# A nanobody against an actinomycete DUF4232 protein

The target is a DUF4232 domain-containing protein from Actinomycetes, possibly one domain of it: MGAGQLYVTVVFTNSSGIACALTGYPGVSYVTESGDQSGNPATRAEGPVQTVTLQPGDQASALLHDSNGIGGYDPAQCKLSPAAGLRIYPPDQTASLFLPWQTQHCAGPDIHSLTIGPIHPGTAPRG

The starting binder is a 113-residue nanobody (VHH): QVQLQESGGGLVQAGGSLRLSCAASGNIEELRAMGWYRQAPGKEREFVAAINIDGFALYADSVKGRFTISRDNAKNTVYLQMNSLKPEDTAVYYCASLIPLYWGQGTQVTVSS

Predicted structure:
Amino acid sequence: MGAGQLYVTVVFTNSSGIACALTGYPGVSYVTESGDQSGNPATRAEGPVQTVTLQPGDQASALLHDSNGIGGYDPAQCKLSPAAGLRIYPPDQTASLFLPWQTQHCAGPDIHSLTIGPIHPGTAPRG
Amino acid sequence: QVQLQESGGGLVQAGGSLRLSCAASGNIEELRAMGWYRQAPGKEREFVAAINIDGFALYADSVKGRFTISRDNAKNTVYLQMNSLKPEDTAVYYCASLIPLYWGQGTQVTVSS
């Protein structure tokens, strides 16, 4: 991890019995214990957009980045807040997943520290 | 508003398998991830696996390739098939959903060497 940077490869597995296709970017935000969004959702990092076909059991992934600049913001801008984890939508899907991660983050309305890359086949990190 | 009932825990030898079940009832209209967490003695509760209504799943690195989460939408039930069990998998396993964040009562899994 760079100087306060956090990188997470989000790996989606097709655990259904049917093939599907995913195109574009996951939706990602921090959420509270009640499931309410905390702070701004991830912005989209530039990268090649492709359609990934997933047979049952196949995986696709996207790179999540949090600049994690808590100490670099004025407290009034940061509005440091607890999060229970990440709410993650596969690209163009309305059903979310939850990745638990008890942490503190800047939830202020002007903070855009979270970014998400486009979906790729397999599990290798892509930058 | 959501009730979660786990079953399927027990004692098993290393290398063995168990299948956990979690039945959800109540107001589950909102599309939320359901999943499994575990807590070993003296450790914090940790994520194991999650699945959504469309069958997309996430796994903790420590269980990838050994555990499989699945879902029966007609029964509102989520399963965790645990293969190649290791003593370090010993924990209380909790079913959870985010509506607000609800926990089941937990089921003990003990893996002996």

The site includes the target's strand segments Val10 to Asn14 and Leu97 to Pro100, along with loop residues such as Ser15, Pro90 and Ala95. The nanobody meets it mainly through CDR2, with help from CDR3 and framework residues Tyr37 and Phe47. Numbering runs sequentially along each chain and follows no antibody scheme.

All structures here are modeled, so every effect on binding is a prediction, not a measurement. Each design makes one edit to the nanobody and is compared with the reference, the best design so far.

## The CDR2 loop

Q: What does Phe56Met do to the starting design?

A: Predicted affinity increases, and this design becomes the reference. Phe56 packs against target Cys20, Leu22, Pro90 and Gln93. Methionine keeps Leu22 and Pro90 and exchanges the others for Phe12, Thr13, Leu54 and Leu97. Its flexible chain probably fits this largely hydrophobic pocket better than a rigid ring. Binder Gly55 also gains a backbone hydrogen bond with target Ser16.

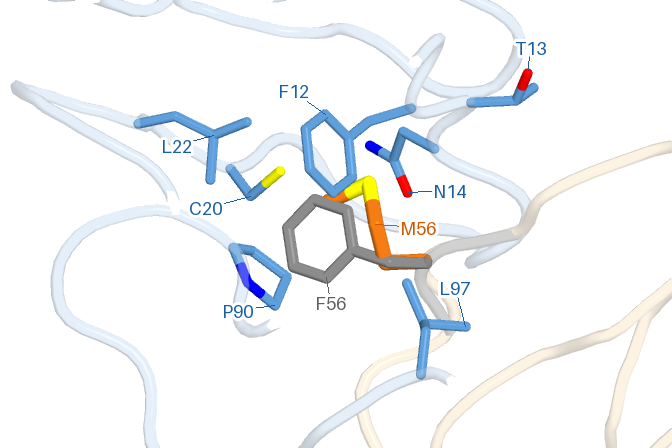
Phe56Met near target Phe12, Leu22, Pro90 and Leu97, with the old side chain gray, the new one orange and target residues blue. In every panel, a dashed line is a polar contact in that particular model; some don't hold up in repeat predictions, and the text doesn't count them.

Q: How does Tyr59Ser compare?

A: Predicted affinity is about the same, so the reference stands. Tyrosine rests against target Thr13, while serine makes no lasting contact. The ring apparently contributes little.

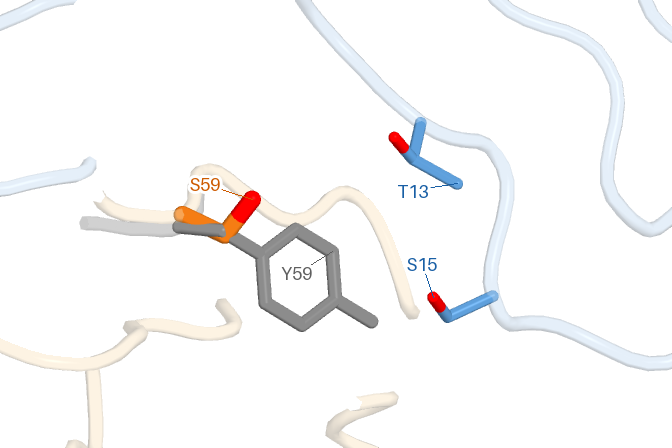
Tyr59Ser beside target Thr13 and Ser15.

Q: What happens with Leu58Gln?

A: There is a large decrease in predicted affinity. Leu58 lies against target Leu97, and with glutamine the complex cannot be modeled with confidence. A likely reason is that a polar amide is poorly suited to this nonpolar surface.

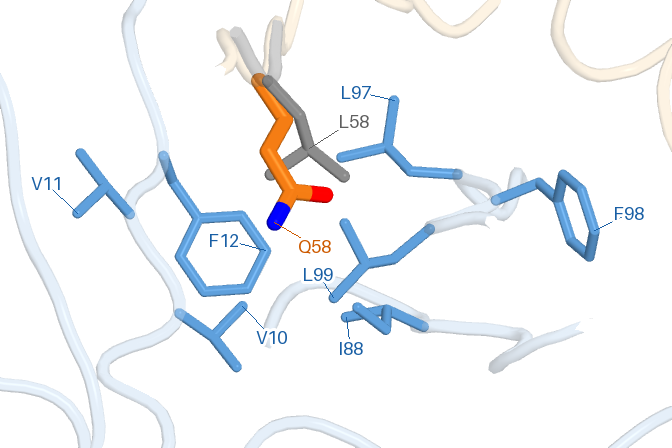
Leu58Gln with target Val10, Phe12, Leu97 and Leu99.

Q: And Leu58Tyr, at the same position?

A: Predicted affinity again decreases sharply, and no reliable pose emerges. Tyrosine offers plenty of nonpolar surface, but it is bulkier than leucine and ends in a hydroxyl. The space beside target Leu97 may demand the right shape as well as hydrophobicity.

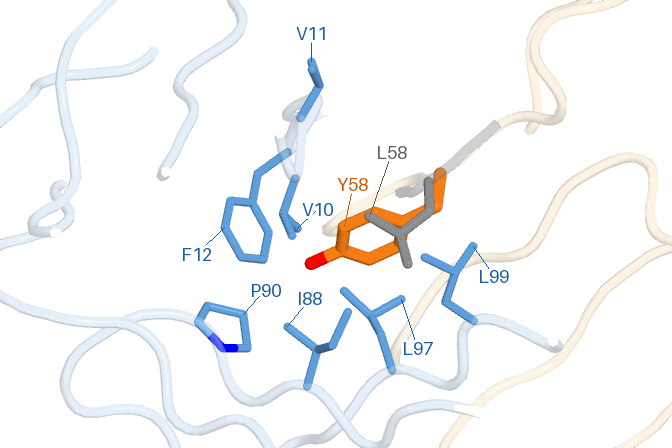
Leu58Tyr overlaid on the earlier pose, near target Phe12, Ile88 and Leu97.

Q: What is the effect of Asn52Asp?

A: The edit greatly decreases predicted affinity. Asn52 hydrogen-bonds to the backbone of target Ala95 and packs against Ala95 and Leu97. Aspartate keeps the packing but loses the bond, plausibly because it has no amide NH to donate to a backbone carbonyl. A new contact between binder Leu58 and target Phe12 does not make up the loss.

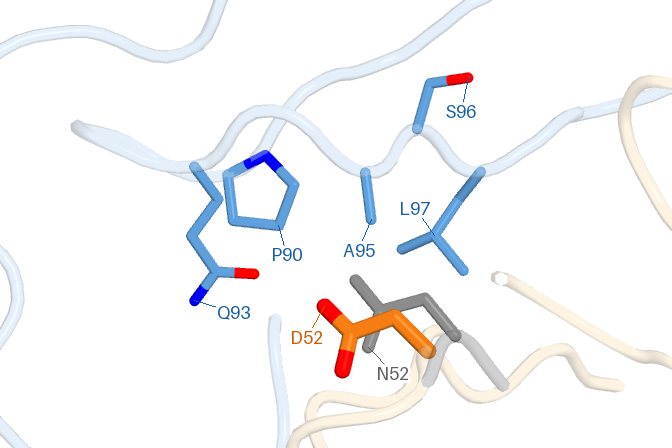
Asn52Asp with target Gln93, Ala95 and Leu97.

Q: How does Met56Thr fare?

A: Predicted affinity decreases steeply, and the binder's placement becomes uncertain. Threonine is short, branched and partly polar, so it probably cannot fill the pocket that methionine occupies among target Phe12, Leu22, Leu54 and Leu97.

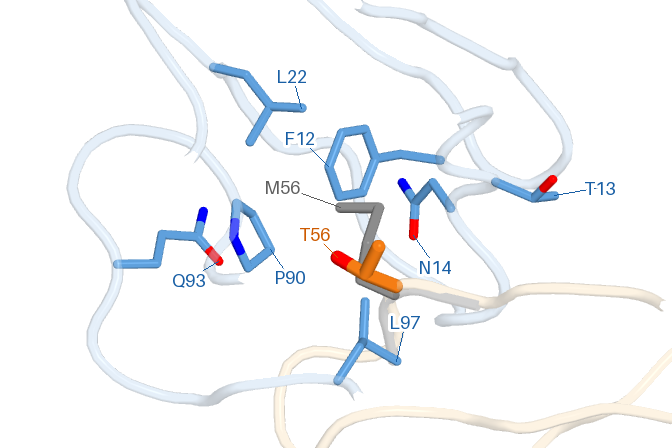
Met56Thr overlaid on the earlier pose, near target Phe12, Leu22 and Pro90.

Q: What follows from Ala57Glu?

A: A large decrease in predicted affinity follows. Ala57 forms a backbone-to-backbone hydrogen bond with target Thr13, whereas the glutamate design has no dependable pose. Glutamate has the same backbone groups, so the trouble may be fitting a larger side chain where the chains come so close.

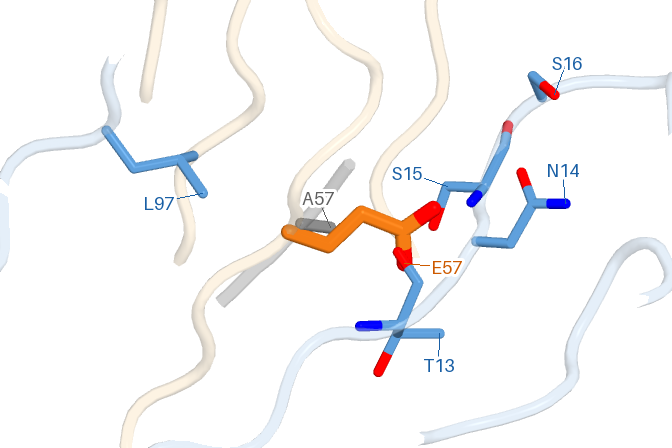
Ala57Glu overlaid on the earlier pose, near target Thr13, Asn14 and Ser15.

Q: What about Gly55Gln?

A: Predicted affinity hardly moves, and glycine stays. Gly55 makes backbone hydrogen bonds with target Ser15 and Ser16. Glutamine keeps the Ser15 bond, loses the other, and leans against both serines. Elsewhere in the binder, Leu58 gains contact with target Phe12, and Ile69 loses a backbone hydrogen bond to target Ser15. The gains and losses seem to balance.

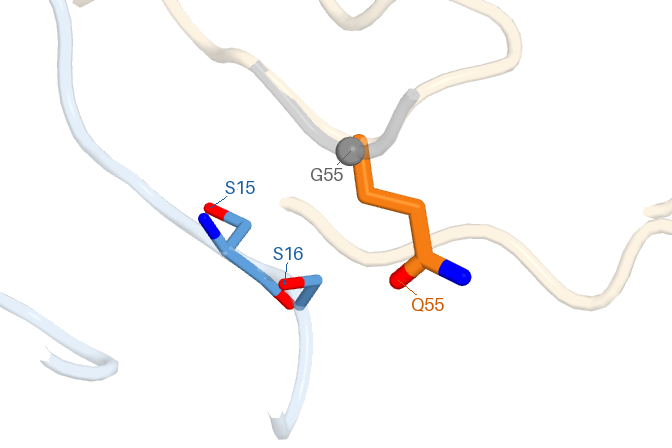
Gly55Gln beside target Ser15 and Ser16.

Q: What does Ala50Arg do?

A: It decreases predicted affinity by a wide margin and leaves no trustworthy pose. Ala50 only grazes target Leu97 and Phe98, but light contact need not mean spare room. A long, charged arginine would probably crowd this hydrophobic stretch.

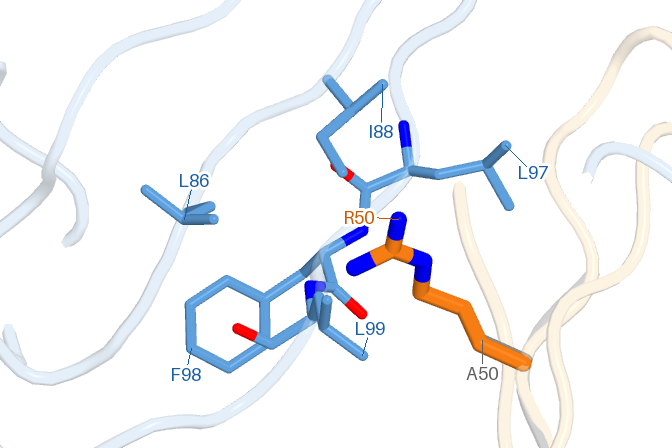
Ala50Arg overlaid on the earlier pose, near target Ile88, Leu97 and Phe98.

## CDR3 and CDR2

Q: In CDR3, how does Leu101Lys perform?

A: Predicted affinity increases, making this the new reference, with Met56 carried along. Leu101 has no consistent contact with the target, but lysine forms a salt bridge with target Glu33, which likely explains the gain. Meanwhile binder Leu58 picks up target Phe12, and binder Gly55 loses its bond with target Ser16.

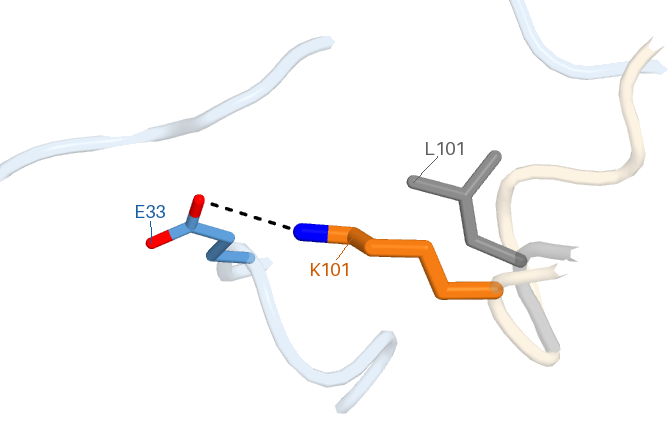
Leu101Lys with target Glu33.

Q: Back in CDR2, what comes of Asn52Gln?

A: Predicted affinity decreases substantially. Glutamine still packs against target Ala95 and Leu97, but its longer side chain hydrogen-bonds to target Gln93 instead of the Ala95 backbone. Binder Met56 also trades target Leu97 for Asn14. Both aspartate and glutamine lose the Ala95 bond, suggesting that the position needs asparagine's combination of donor group and length.

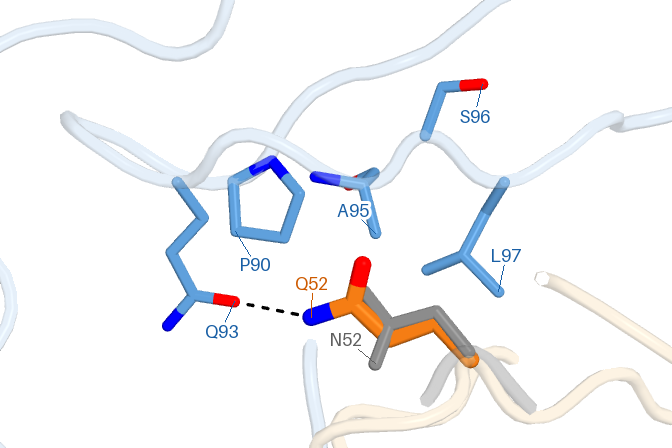
Asn52Gln with target Gln93, Ala95 and Leu97.

Q: Where does Ala57Val leave the binder?

A: Predicted affinity decreases heavily. The model no longer settles on a pose, so alanine's backbone bond with target Thr13 cannot be confirmed for valine. Since uncharged valine fares poorly just as glutamate does, size is a more likely shared cause than charge.

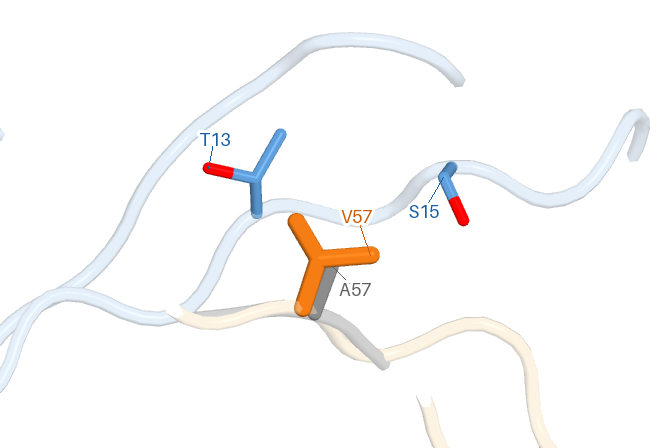
Ala57Val overlaid on the earlier pose, near target Thr13 and Ser15.

## CDR1 and CDR2

Q: In CDR1, what does Ala33Thr change?

A: It increases predicted affinity and joins Met56 and Lys101 in the reference. Alanine merely brushes target Ser96, Leu97 and Phe98. Threonine hydrogen-bonds to the Ser96 backbone and packs against Leu97. Its slightly greater bulk seems to turn a loose approach into a useful contact.

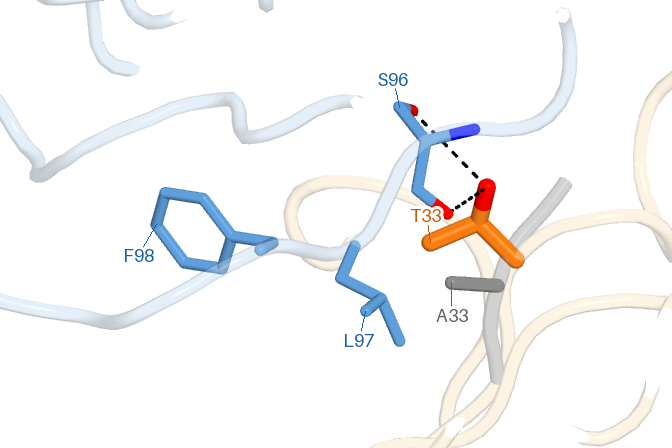
Ala33Thr with target Ser96, Leu97 and Phe98.

Q: How does Met56Thr behave in this reference?

A: As before, predicted affinity decreases sharply, with no convincing pose. Binder Lys101 and Thr33 apparently cannot compensate for removing methionine from the pocket around target Phe12 and Leu22.

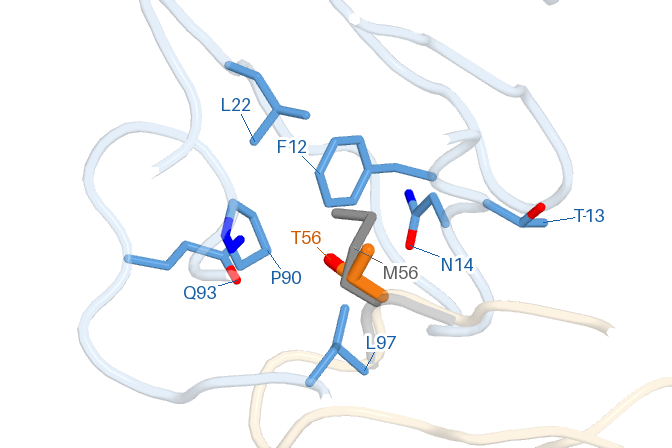
Met56Thr overlaid on the earlier pose, near target Phe12, Leu22 and Leu97.

Q: What is the result of Thr33Ile?

A: Predicted affinity is essentially unchanged, so threonine remains. Isoleucine gives up the hydrogen bond to target Ser96 but packs against Ser96, Leu97 and Phe98. Binder Gly55 regains its bond with target Ser16, and binder Leu58 and Leu98 gain target Leu99 and Pro100, respectively. In exchange, binder Asn52 stops packing against target Ala95, and binder Met56 loses target Pro90. Filling the space at position 33 may matter more than the hydrogen bond itself.

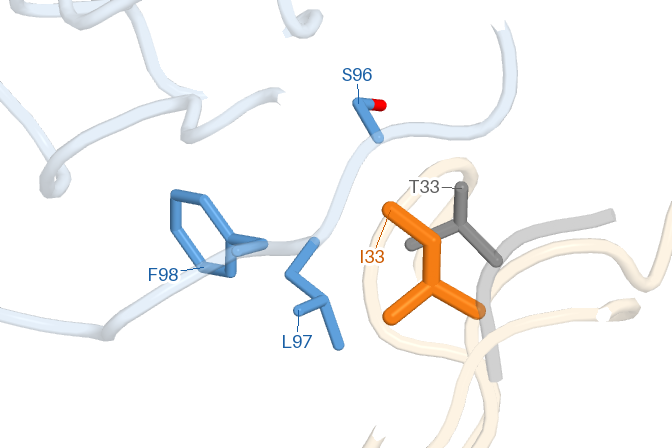
Thr33Ile with target Ser96, Leu97 and Phe98.

Q: How does Leu58Glu turn out?

A: The decrease in predicted affinity is large, and the pose is unresolved. In this reference Leu58 touches both Phe12 and Leu97 of the target, where burying a carboxylate would probably be costly. Together with the glutamine and tyrosine designs, this points to a need for a compact, nonpolar side chain.

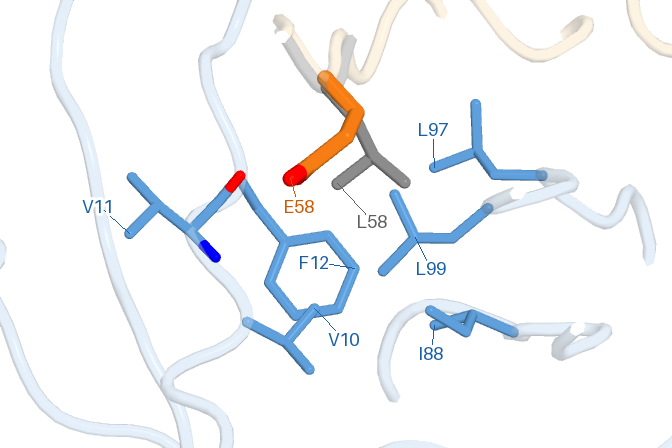
Leu58Glu overlaid on the earlier pose, near target Val10, Phe12 and Leu97.

Q: What does Met56Ile do?

A: Predicted affinity decreases greatly. Isoleucine retains target Phe12 and Pro90 but loses Thr13, Leu22, Leu54 and Leu97, and a new hydrogen bond from binder Tyr59 to target Ser15 does not offset this. Like threonine, isoleucine branches next to the backbone and likely lacks the reach of methionine or phenylalanine.

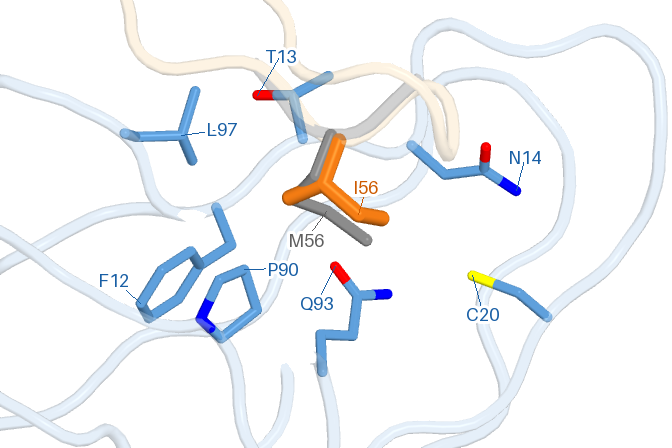
Met56Ile with target Phe12, Cys20, Pro90 and Leu97.

## What this target wants from a binder

The best design carries Phe56Met, Leu101Lys and Ala33Thr. Its predicted affinity is far higher than that of the starting nanobody, and its interface is modeled with confidence.

Its sequence is: QVQLQESGGGLVQAGGSLRLSCAASGNIEELRTMGWYRQAPGKEREFVAAINIDGMALYADSVKGRFTISRDNAKNTVYLQMNSLKPEDTAVYYCASLIPKYWGQGTQVTVSS

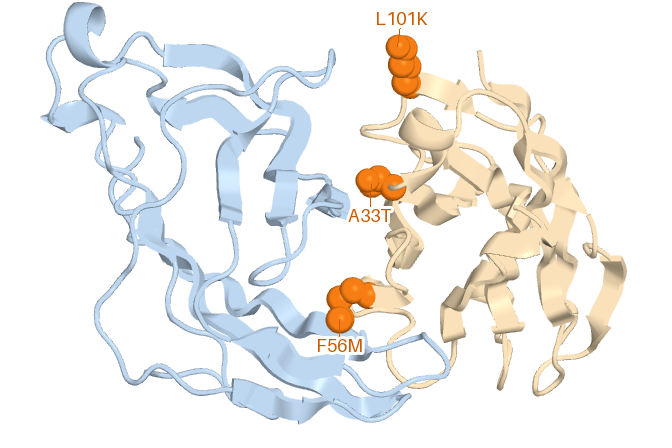
The final complex, with the target pale blue, the binder pale orange and the side chains that differ from the start as orange spheres.

The predictions favor an interface centered on CDR2. Binder position 56 needs a hydrophobic side chain long enough to reach target Leu22, with methionine preferred to phenylalanine. Position 58 favors leucine against target Phe12 and Leu97. Position 57 favors a small alanine, its backbone paired with target Thr13, and position 52 favors asparagine, bonded to the backbone of target Ala95.

Around this core, binder position 33 suits a modest, branched side chain, either threonine or isoleucine, against target Leu97. Lysine is favored over leucine at 101, although its salt bridge with target Glu33 is not among the final model's contacts, so that explanation is tentative. Positions 55 and 59 tolerate the substitutions tried. Binder Tyr37, Phe47, Ile99 and Pro100 pack around the target's Phe98 to Pro100 segment, but no edit tests their importance.

The predictions argue against short, branched residues at binder position 56, polar or bulky ones at 58, larger ones at 57, arginine at 50, and even close relatives of asparagine at 52.